The target was a GlyGly-CTERM domain-containing protein from Gammaproteobacteria.

Target sequence: MKLLLSVLLFFSTVSLSAEQPISTTTEQRGSEQSEAMSDTSEWVSAQSYSTDVWFHRLELELSGDINNNGFYHQLYLKFDADTNRSSQPVWAEFSLQRPGRAEQLFHISSIFTLYRQSRNDWFAIDTTLEENYPTDYYDLIIRLYDANSGWLVAEISGYDELILADLPLEDYRRDQQVLTVVESYGGSLGVFALFGLSLLLWRQTITRCK

Starting binder: QIRVNLDDNMRAEYSNGIIRMVIEYRRPDRRRSRRRRRRRRRRRRRRMRRELKEFMRRVRRLKRRQ

This is the structural model for those sequences.
Amino acid sequence: MKLLLSVLLFFSTVSLSAEQPISTTTEQRGSEQSEAMSDTSEWVSAQSYSTDVWFHRLELELSGDINNNGFYHQLYLKFDADTNRSSQPVWAEFSLQRPGRAEQLFHISSIFTLYRQSRNDWFAIDTTLEENYPTDYYDLIIRLYDANSGWLVAEISGYDELILADLPLEDYRRDQQVLTVVESYGGSLGVFALFGLSLLLWRQTITRCK
Amino acid sequence: QIRVNLDDNMRAEYSNGIIRMVIEYRRPDRRRSRRRRRRRRRRRRRRMRRELKEFMRRVRRLKRRQ
């Protein structure tokens, strides 16, 4: 009877639409795409696979901390990757990962070209985390794939690089949360005033109120 | 505003509500890089992780004083 109701409620909530992480990403790239014309890239050998591409510069910006909790809802990532080929078309996949959780792919780029040596062949994304990114520390993962073969040719993550690890991020909706909510305390007295004070200490009591 | 050099190729700064971190790898002559063992780099990386955590702590302290 009551046990059956509890189980049904459980199943009902699970059948709701999956809570998808939602983000908005725009791309930017350097203007050196035309410089690749000096040498047409011909992929003739598979022996130069993943060693042909490497990252030589990364820049990361975190911004948008509206509620001043130290967690940001916007990130800007700019990188410059090089190849041993004169030119190599690739695409990138970008993922965020919380400790102990599955990776969350948030953007798949359009195709861009890497050149053997250029300072203006950089690629950048500007991403806003909109919904369903809990307040946490995230690792950022970048994977480059050869556009002709589909093979992974480069990968970098927080395991490899410190600036990609433990990023304090949250979605925009959580960043909008302003703690002016304790208005109900205007009626009742000390107990509710204590709730306002305990928000500063609630981290130690987050296990729950009794 | 906080600005730190975490290594000769890594910088972190906080200004105007923005955390900015940059790392740039110098492309070494591949002939010479074979002489290096990785042990020293692991220790360096751990040290730099501690320094980055301290940078983030300083950013949080600065934000509280606003």

All the structures and effects we will look at came from a prediction model, not from measurement, and may not reflect real binding.

## Mutant 1

After R49F and V59W, the binder showed a large predicted loss in affinity relative to the starting design. Both positions lay in the binder's helix, where R49 had rested against target L162 and V59 had grazed target Y72. The model could not place the mutant with any confidence. Perhaps the aromatic rings were too bulky, but we had no reliable contacts to check, and we kept the starting design.

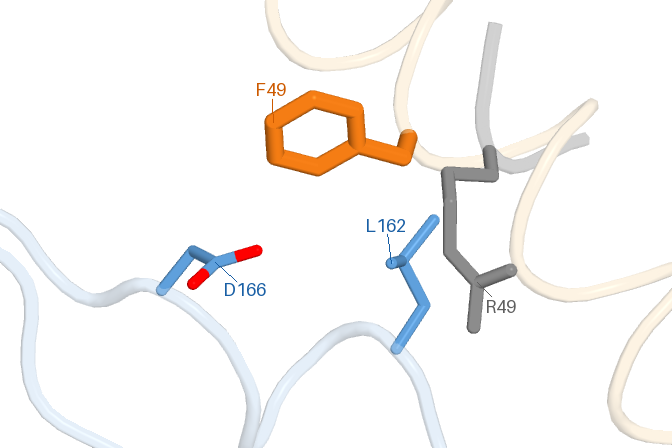
R49F beside target L162 and D166, with the old side chain in gray, the new one in orange and target residues in blue. These views use one predicted model apiece and draw its polar contacts as dashes; the text follows the consensus of the predictions, so the two can differ.

## Mutant 2

Predicted binding after I19V and K63A was about the same. Position 19 sat in the binder's third strand, which paired with a target strand. Valine preserved both the backbone hydrogen bond to target L62 and the contact with target Y72. In the helix, alanine gave up K63's salt bridge to target D65 and its hydrogen bonds to target N68 and Y72, so those links appeared dispensable here. Neither mutation was carried forward.

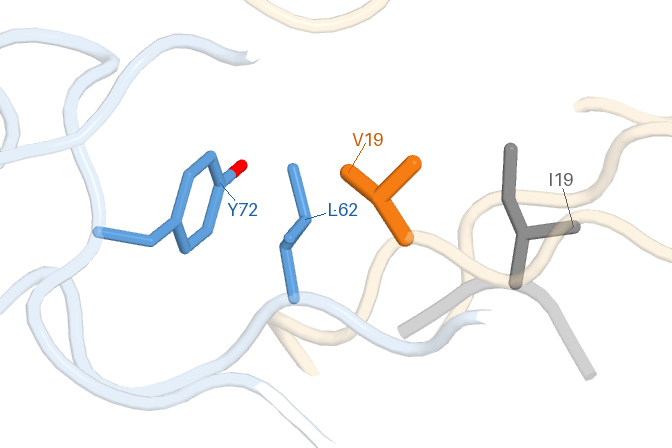
I19V with target L62 and Y72.

## Mutant 3

With E24A, L52E and K63L included, the binder was expected to fall far short of the starting design. On the pairing strand, A24 lost the salt bridge to target R57. In the helix, L63 lost steady contact, and E52 put a charge against the hydrophobic target L162. The binder also shifted, pulling its R45 and R49 off that leucine. Any of these changes could have contributed, and we kept none.

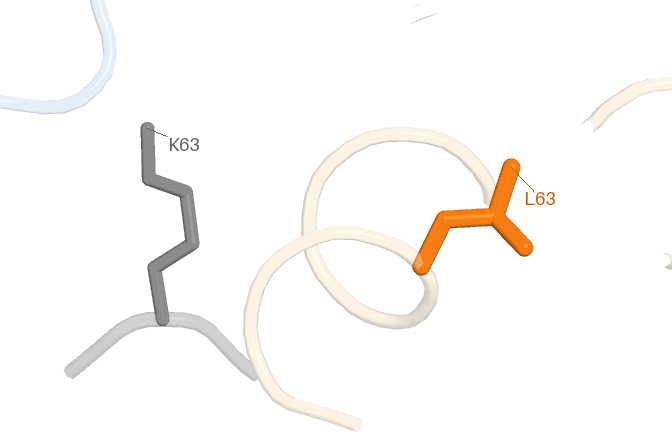
K63L, with the old binder laid onto the new pose and no target residue near enough to draw.

## Mutant 4

We assessed I23V and Y25R, and the binder outperformed the starting design in the prediction. Both sat on the pairing strand. V23 kept isoleucine's contacts with target L58, E161 and I163. R25 held on to the backbone pairing with target H56, and replaced tyrosine's hydrogen bond to target E161 with a salt bridge. It also reached target I156 and hydrogen-bonded to the backbone of target F55.

Elsewhere, binder P28 met target W54, and binder R49 formed a salt bridge with target D166. A long, positive side chain plausibly suited this partly greasy, partly acidic site, though the two mutations shared the credit. This became the best design so far.

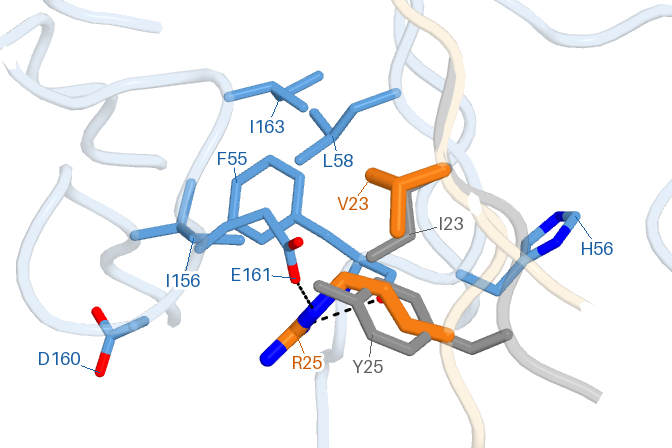
Y25R and I23V among target F55, H56, L58, I156, E161 and I163.

## Mutant 5

Next came R25H and P28V. Relative to the best design so far, the predicted affinity was lowered. Histidine, shorter and usually uncharged, offered target E161 a hydrogen bond in place of the salt bridge and no longer reached target I156. In the binder loop just beyond the strand, valine lost proline's contact with target W54. Either loss could have mattered, and we dropped both mutations.

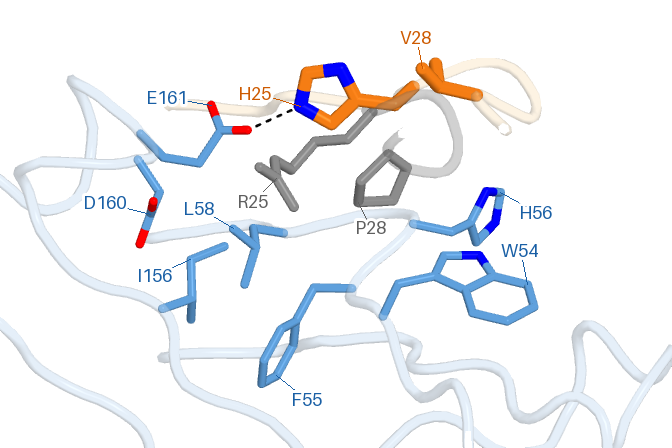
R25H and P28V near target W54, H56, I156 and E161.

## Mutant 6

As far as predicted binding went, the combination of Y14F, V23I and R25T was detrimental. Position 14, in the binder's second strand, only brushed target Y72 with either ring. I23 still lay against target L58 and I163, but not E161. T25 hydrogen-bonded to the target backbone at F55 and H56, yet lost both target I156 and the salt bridge to E161. That suggested reach mattered at position 25, and the mutant was set aside.

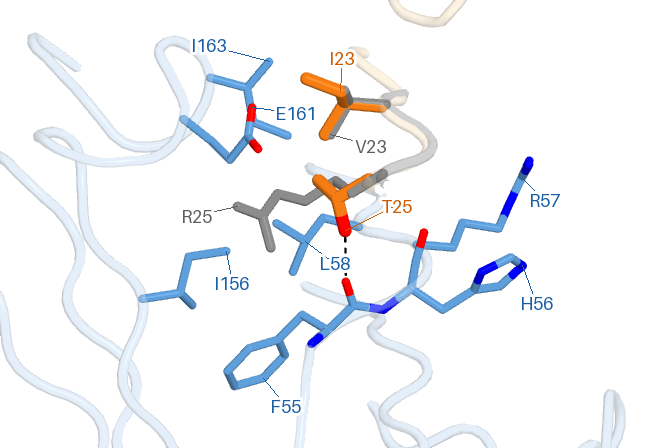
R25T and V23I with target F55, H56, L58, I156, E161 and I163.

## Mutant 7

After R25W and R27E, the binder showed a computed loss in affinity against the best design so far. Tryptophan spread across target F55 through L58, I156 and E161, but could form no salt bridge. In the binder's loop, R27 had engaged target D52, W54 and N84, while E27 touched nothing steadily, perhaps repelled by that aspartate. Broad packing apparently did not make up for what was lost, so both arginines stayed.

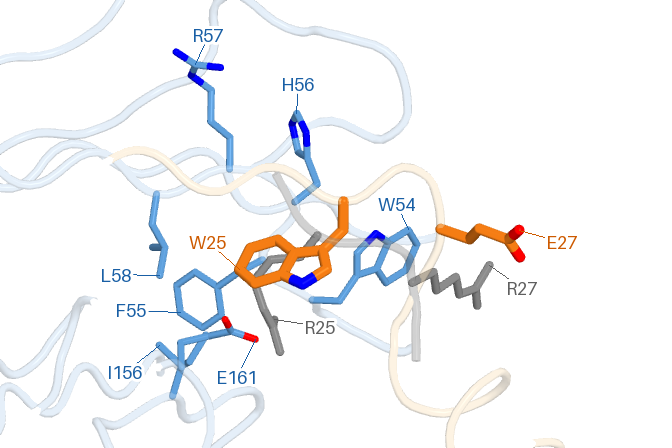
R25W and R27E near target W54, F55, H56, I156 and E161.

## Mutant 8

Modelled binding after R20Y, R45L and K63W was much weaker. On the pairing strand, R20 had formed salt bridges with target E59 and E61. Tyrosine escaped the like charge of target R57, but offered only packing and a hydrogen bond to E59. In the helix, L45 traded a hydrogen bond to the backbone of target Y159 for contact with target L162, and W63 merely leaned on target N68. The lost charge pairing at position 20 was one plausible cause, and we discarded all three.

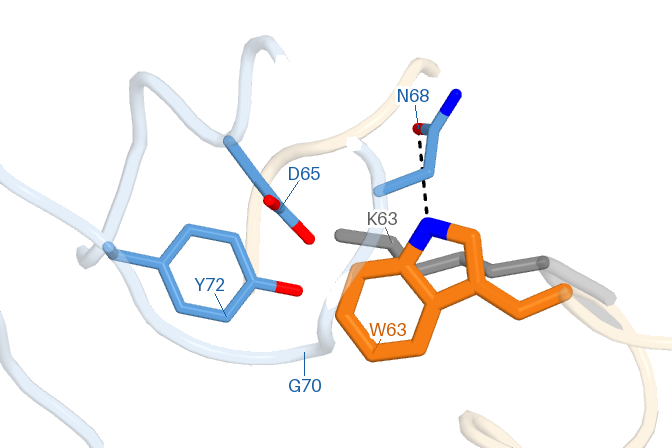
K63W beside target D65, N68, G70 and Y72.

## Mutant 9

With Y14M, R27K and R45A included, the binder was predicted to underperform the best design so far by a wide margin. M14 lost a faint contact with target Y72. K27 still reached target W54 and N84 but, despite its charge, lost the salt bridge to target D52. A45 could not hydrogen-bond to target Y159, and binder R49 let go of target D166. Small losses may have added up, though none clearly explained so large a drop. Nothing was carried forward.

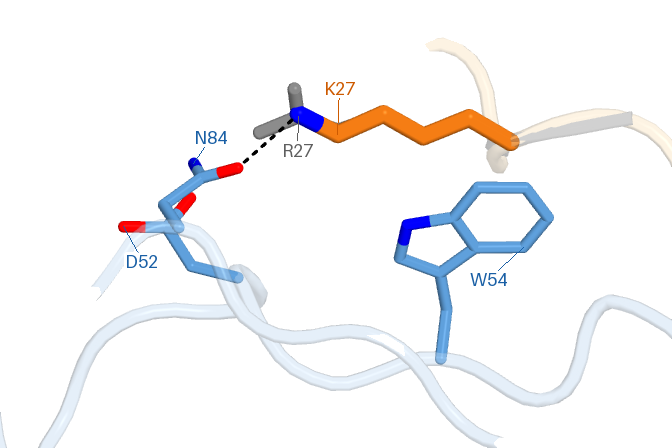
R27K with target D52, W54 and N84.

## Mutant 10

We assessed R11E, I19S and R27L, and in the model the binder badly underperformed the best design so far. E11, in the second strand, removed a like charge near target R57 but made no steady contact. S19 exchanged hydrophobic packing against target Y72 for a hydrogen bond. L27 left target D52, W54 and N84 for F55, L58 and I156, while binder R25 lost several contacts in that same pocket. The leucine may have crowded the arginine out. We kept none of these mutations.

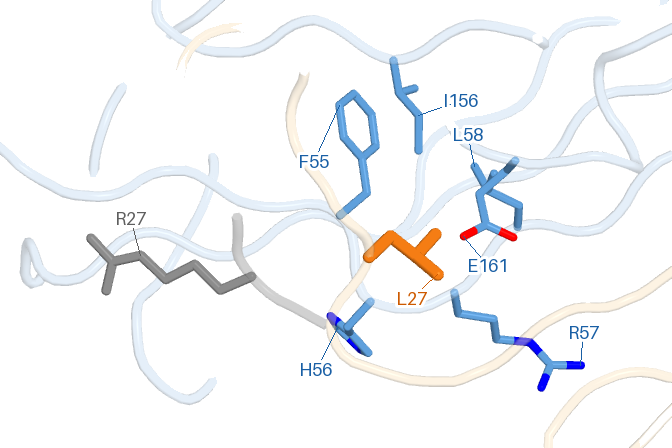
R27L near target F55, L58 and I156, with the old binder laid onto the new pose.

## Mutant 11

Then came R11Y, I18V and R60Y. Relative to the best design so far, the predicted affinity was raised. Y11 made no steady contact, but it removed the positive charge near target R57. V18 lay against target E61, as isoleucine had. In the helix, R60 had only skimmed target Y137, whereas Y60 settled onto target N69 and G70, a loop whose glycine could leave room for a flat ring. Less repulsion and new packing might both have helped. All three mutations went into the new best design so far.

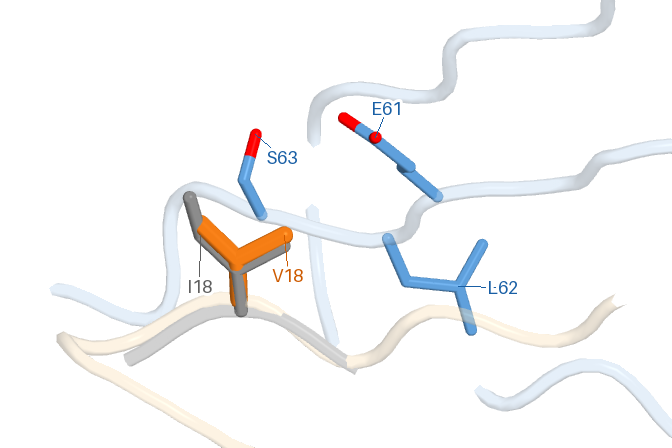
I18V beside target E61, L62 and S63.

## Mutant 12

For predicted binding, P28T, Y60R and K63A together were detrimental. T28 lost contact with target W54. R60 left target N69 and G70 to hydrogen-bond with target Y137, and A63 gave up its links to target D65 and Y72. Since K63A had been tolerated in mutant 2, suspicion fell more on the missing proline and tyrosine rings. We left the design unchanged.

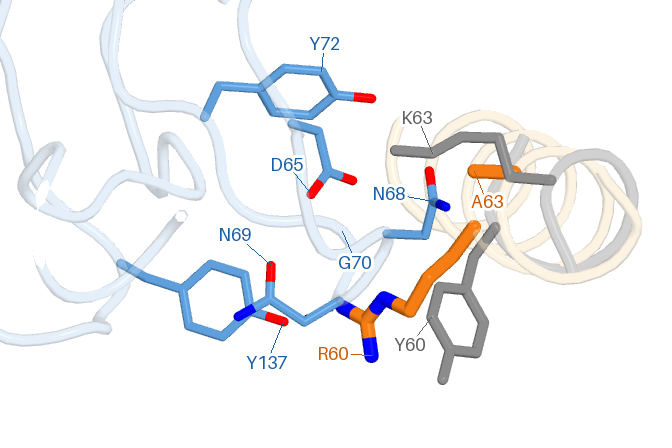
Y60R and K63A with target D65, N68, N69, G70, Y72 and Y137.

## Mutant 13

After I19V, R26P and R41M, the binder showed rough parity in predicted affinity with the best design so far. V19 again preserved the contacts with target L62 and Y72. In the loop, R26 had only grazed target W54, so proline gave up little, and helix position 41 had no steady contact before or after. A nearly unchanged interface fitted the result, and we did not adopt the mutations.

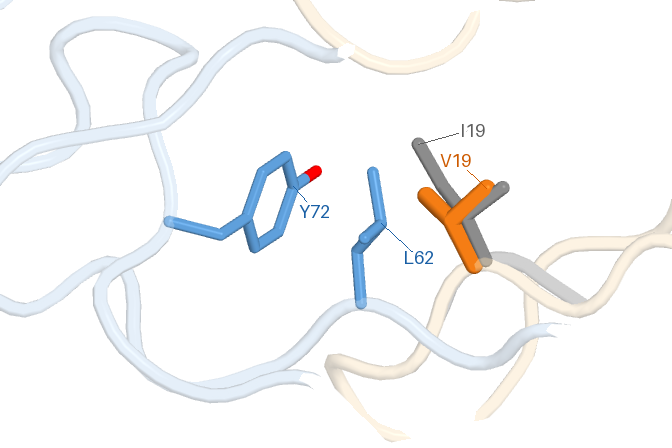
I19V next to target L62 and Y72.

## Mutant 14

Computed binding after I19R, R20Y and K63R was far weaker. R19 kept the backbone pairing with target L62 but left target Y72. Y20 again gave up the salt bridges to target E59 and E61. R63 hydrogen-bonded to target N68 instead of engaging D65 and Y72, and binder Y60 came off target N69 and G70. R20Y had now appeared in two steep declines, which was suggestive, although it had company both times. This mutant was dropped.

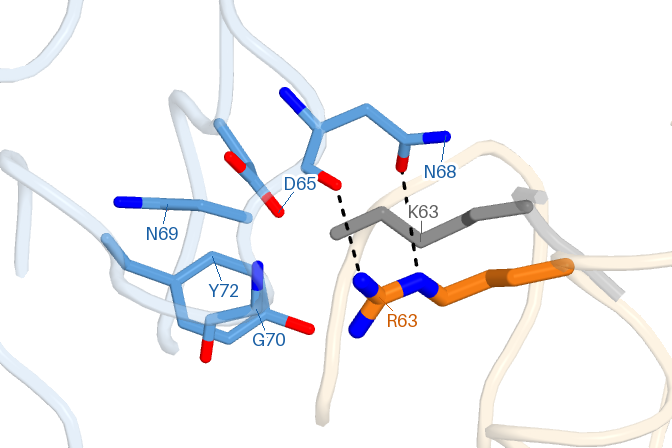
K63R among target D65, N68, N69, G70 and Y72.

## Mutant 15

With M10N and I19V included, the binder was expected to underperform the best design so far. M10, in the second strand, had lain against target I163, and the shorter, polar asparagine lost that contact. Binder R49 also lost its salt bridge to target D166. V19 kept its usual contacts and had been tolerated twice, so the missing methionine was the likelier cause. We kept M10 and I19.

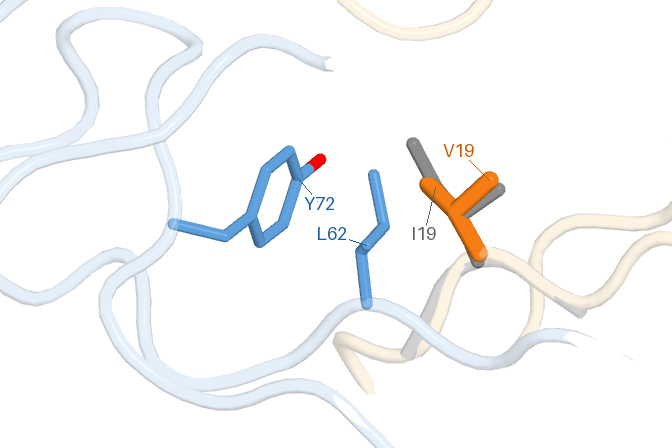
I19V alongside target L62 and Y72.

## Mutant 16

We assessed G17Q, V18I and R25D, and the binder fell far below the best design so far in the prediction. No dependable complex emerged, so we could reason only from the old contacts. G17, in the turn before the pairing strand, had sat close to target L62 through G64 and Y72, perhaps with little room for a side chain. I18 restored the starting residue beside target E61. D25 would have faced target E161 with a like charge. We retained none of them.

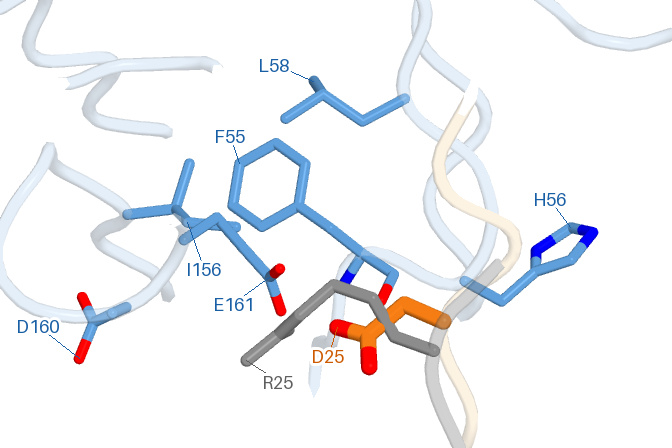
R25D with target F55, H56, I156, D160 and E161.

## Mutant 17

We turned to V23R, R25Q and R49K. Relative to the best design so far, the modelled affinity was lowered. R23 took over the salt bridge to target E161 and the hydrogen bond to target F55, but lost valine's contact with target I163. Q25 kept only the backbone pairing with target H56, and K49 stayed on target L162 without bridging to D166. Relocating the positive charge apparently did not compensate for these losses, and the mutant was set aside.

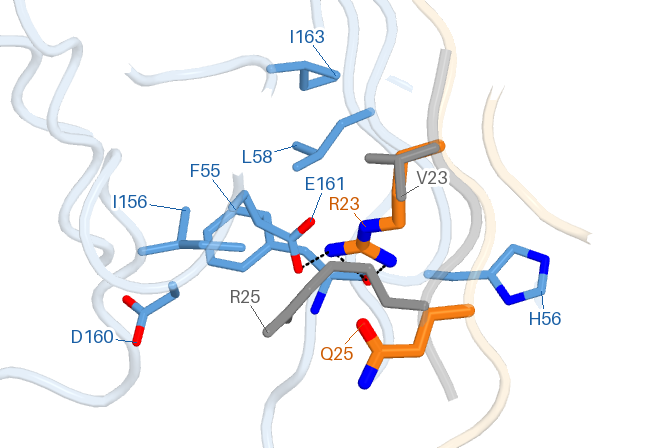
V23R and R25Q near target F55, H56, L58, E161 and I163.

## Mutant 18

As far as predicted binding went, the set of R25M, R45W and K63A was about neutral. Long, flexible M25 covered target F55 through L58, I156 and E161 without a salt bridge. W45 swapped a hydrogen bond to the backbone of target G158 for packing against target D160, E161 and L162, while A63 again shed its polar links. Binder R34 also gained a salt bridge to target D160. The charge at position 25 was thus not essential, perhaps because these new contacts compensated. We did not carry the mutations forward.

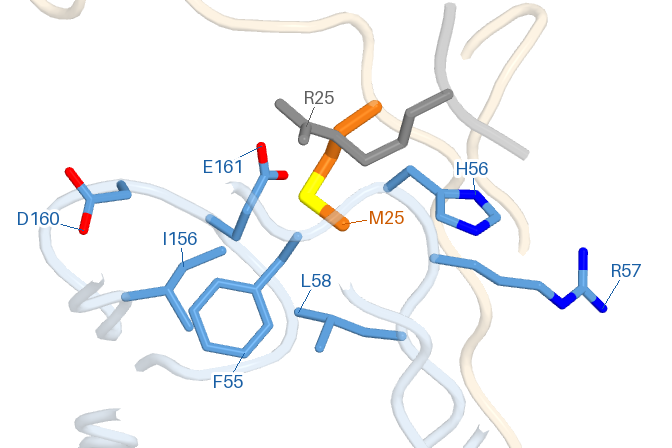
R25M among target F55, H56, L58, I156 and E161.

## What the target wanted

The best design overall was mutant 11, carrying R11Y, I18V, I23V, Y25R and R60Y. It was predicted to bind far better than the starting design, with a confidently modelled interface.

Final binder: QIRVNLDDNMYAEYSNGVIRMVVERRRPDRRRSRRRRRRRRRRRRRRMRRELKEFMRRVYRLKRRQ

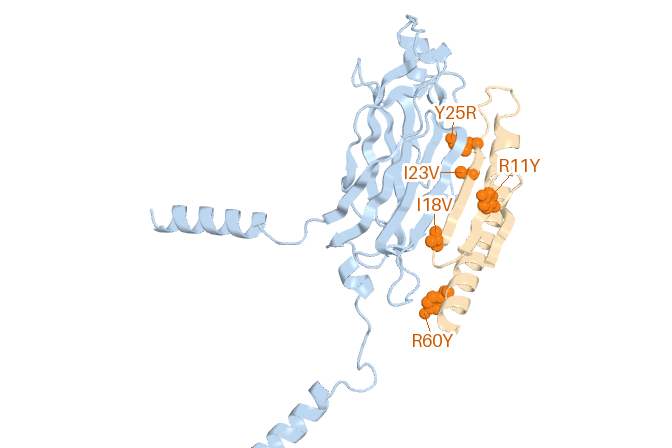
The whole final complex, with the target in pale blue, the binder in pale orange and the side chains that differ from the start as orange spheres.

The predictions favored a paired strand as the core of the interface, with binder positions 19, 21, 23 and 25 hydrogen-bonding to the target backbone at L62, L60, L58 and H56. They favored hydrophobic side chains around it: isoleucine or valine at 19 against target Y72, and M10, M21 and V23 against target I163. Position 25 did best with a long, flexible residue reaching target I156, either arginine paired with target E161 or methionine alongside other changes.

The favored charges complemented the target's, with binder R20 facing E59 and E61, binder E24 facing R57, and binder R49 facing D166. Binder R27 and P28 covered target W54, and binder Y60 covered target N69 and G70, while position 63 tolerated alanine.

Although no mutation was tested alone, the predictions argued against short or acidic residues at 25, polar ones at 10 and 19, replacing R20 or R27, and introducing bulky aromatics at 49 and 59 together.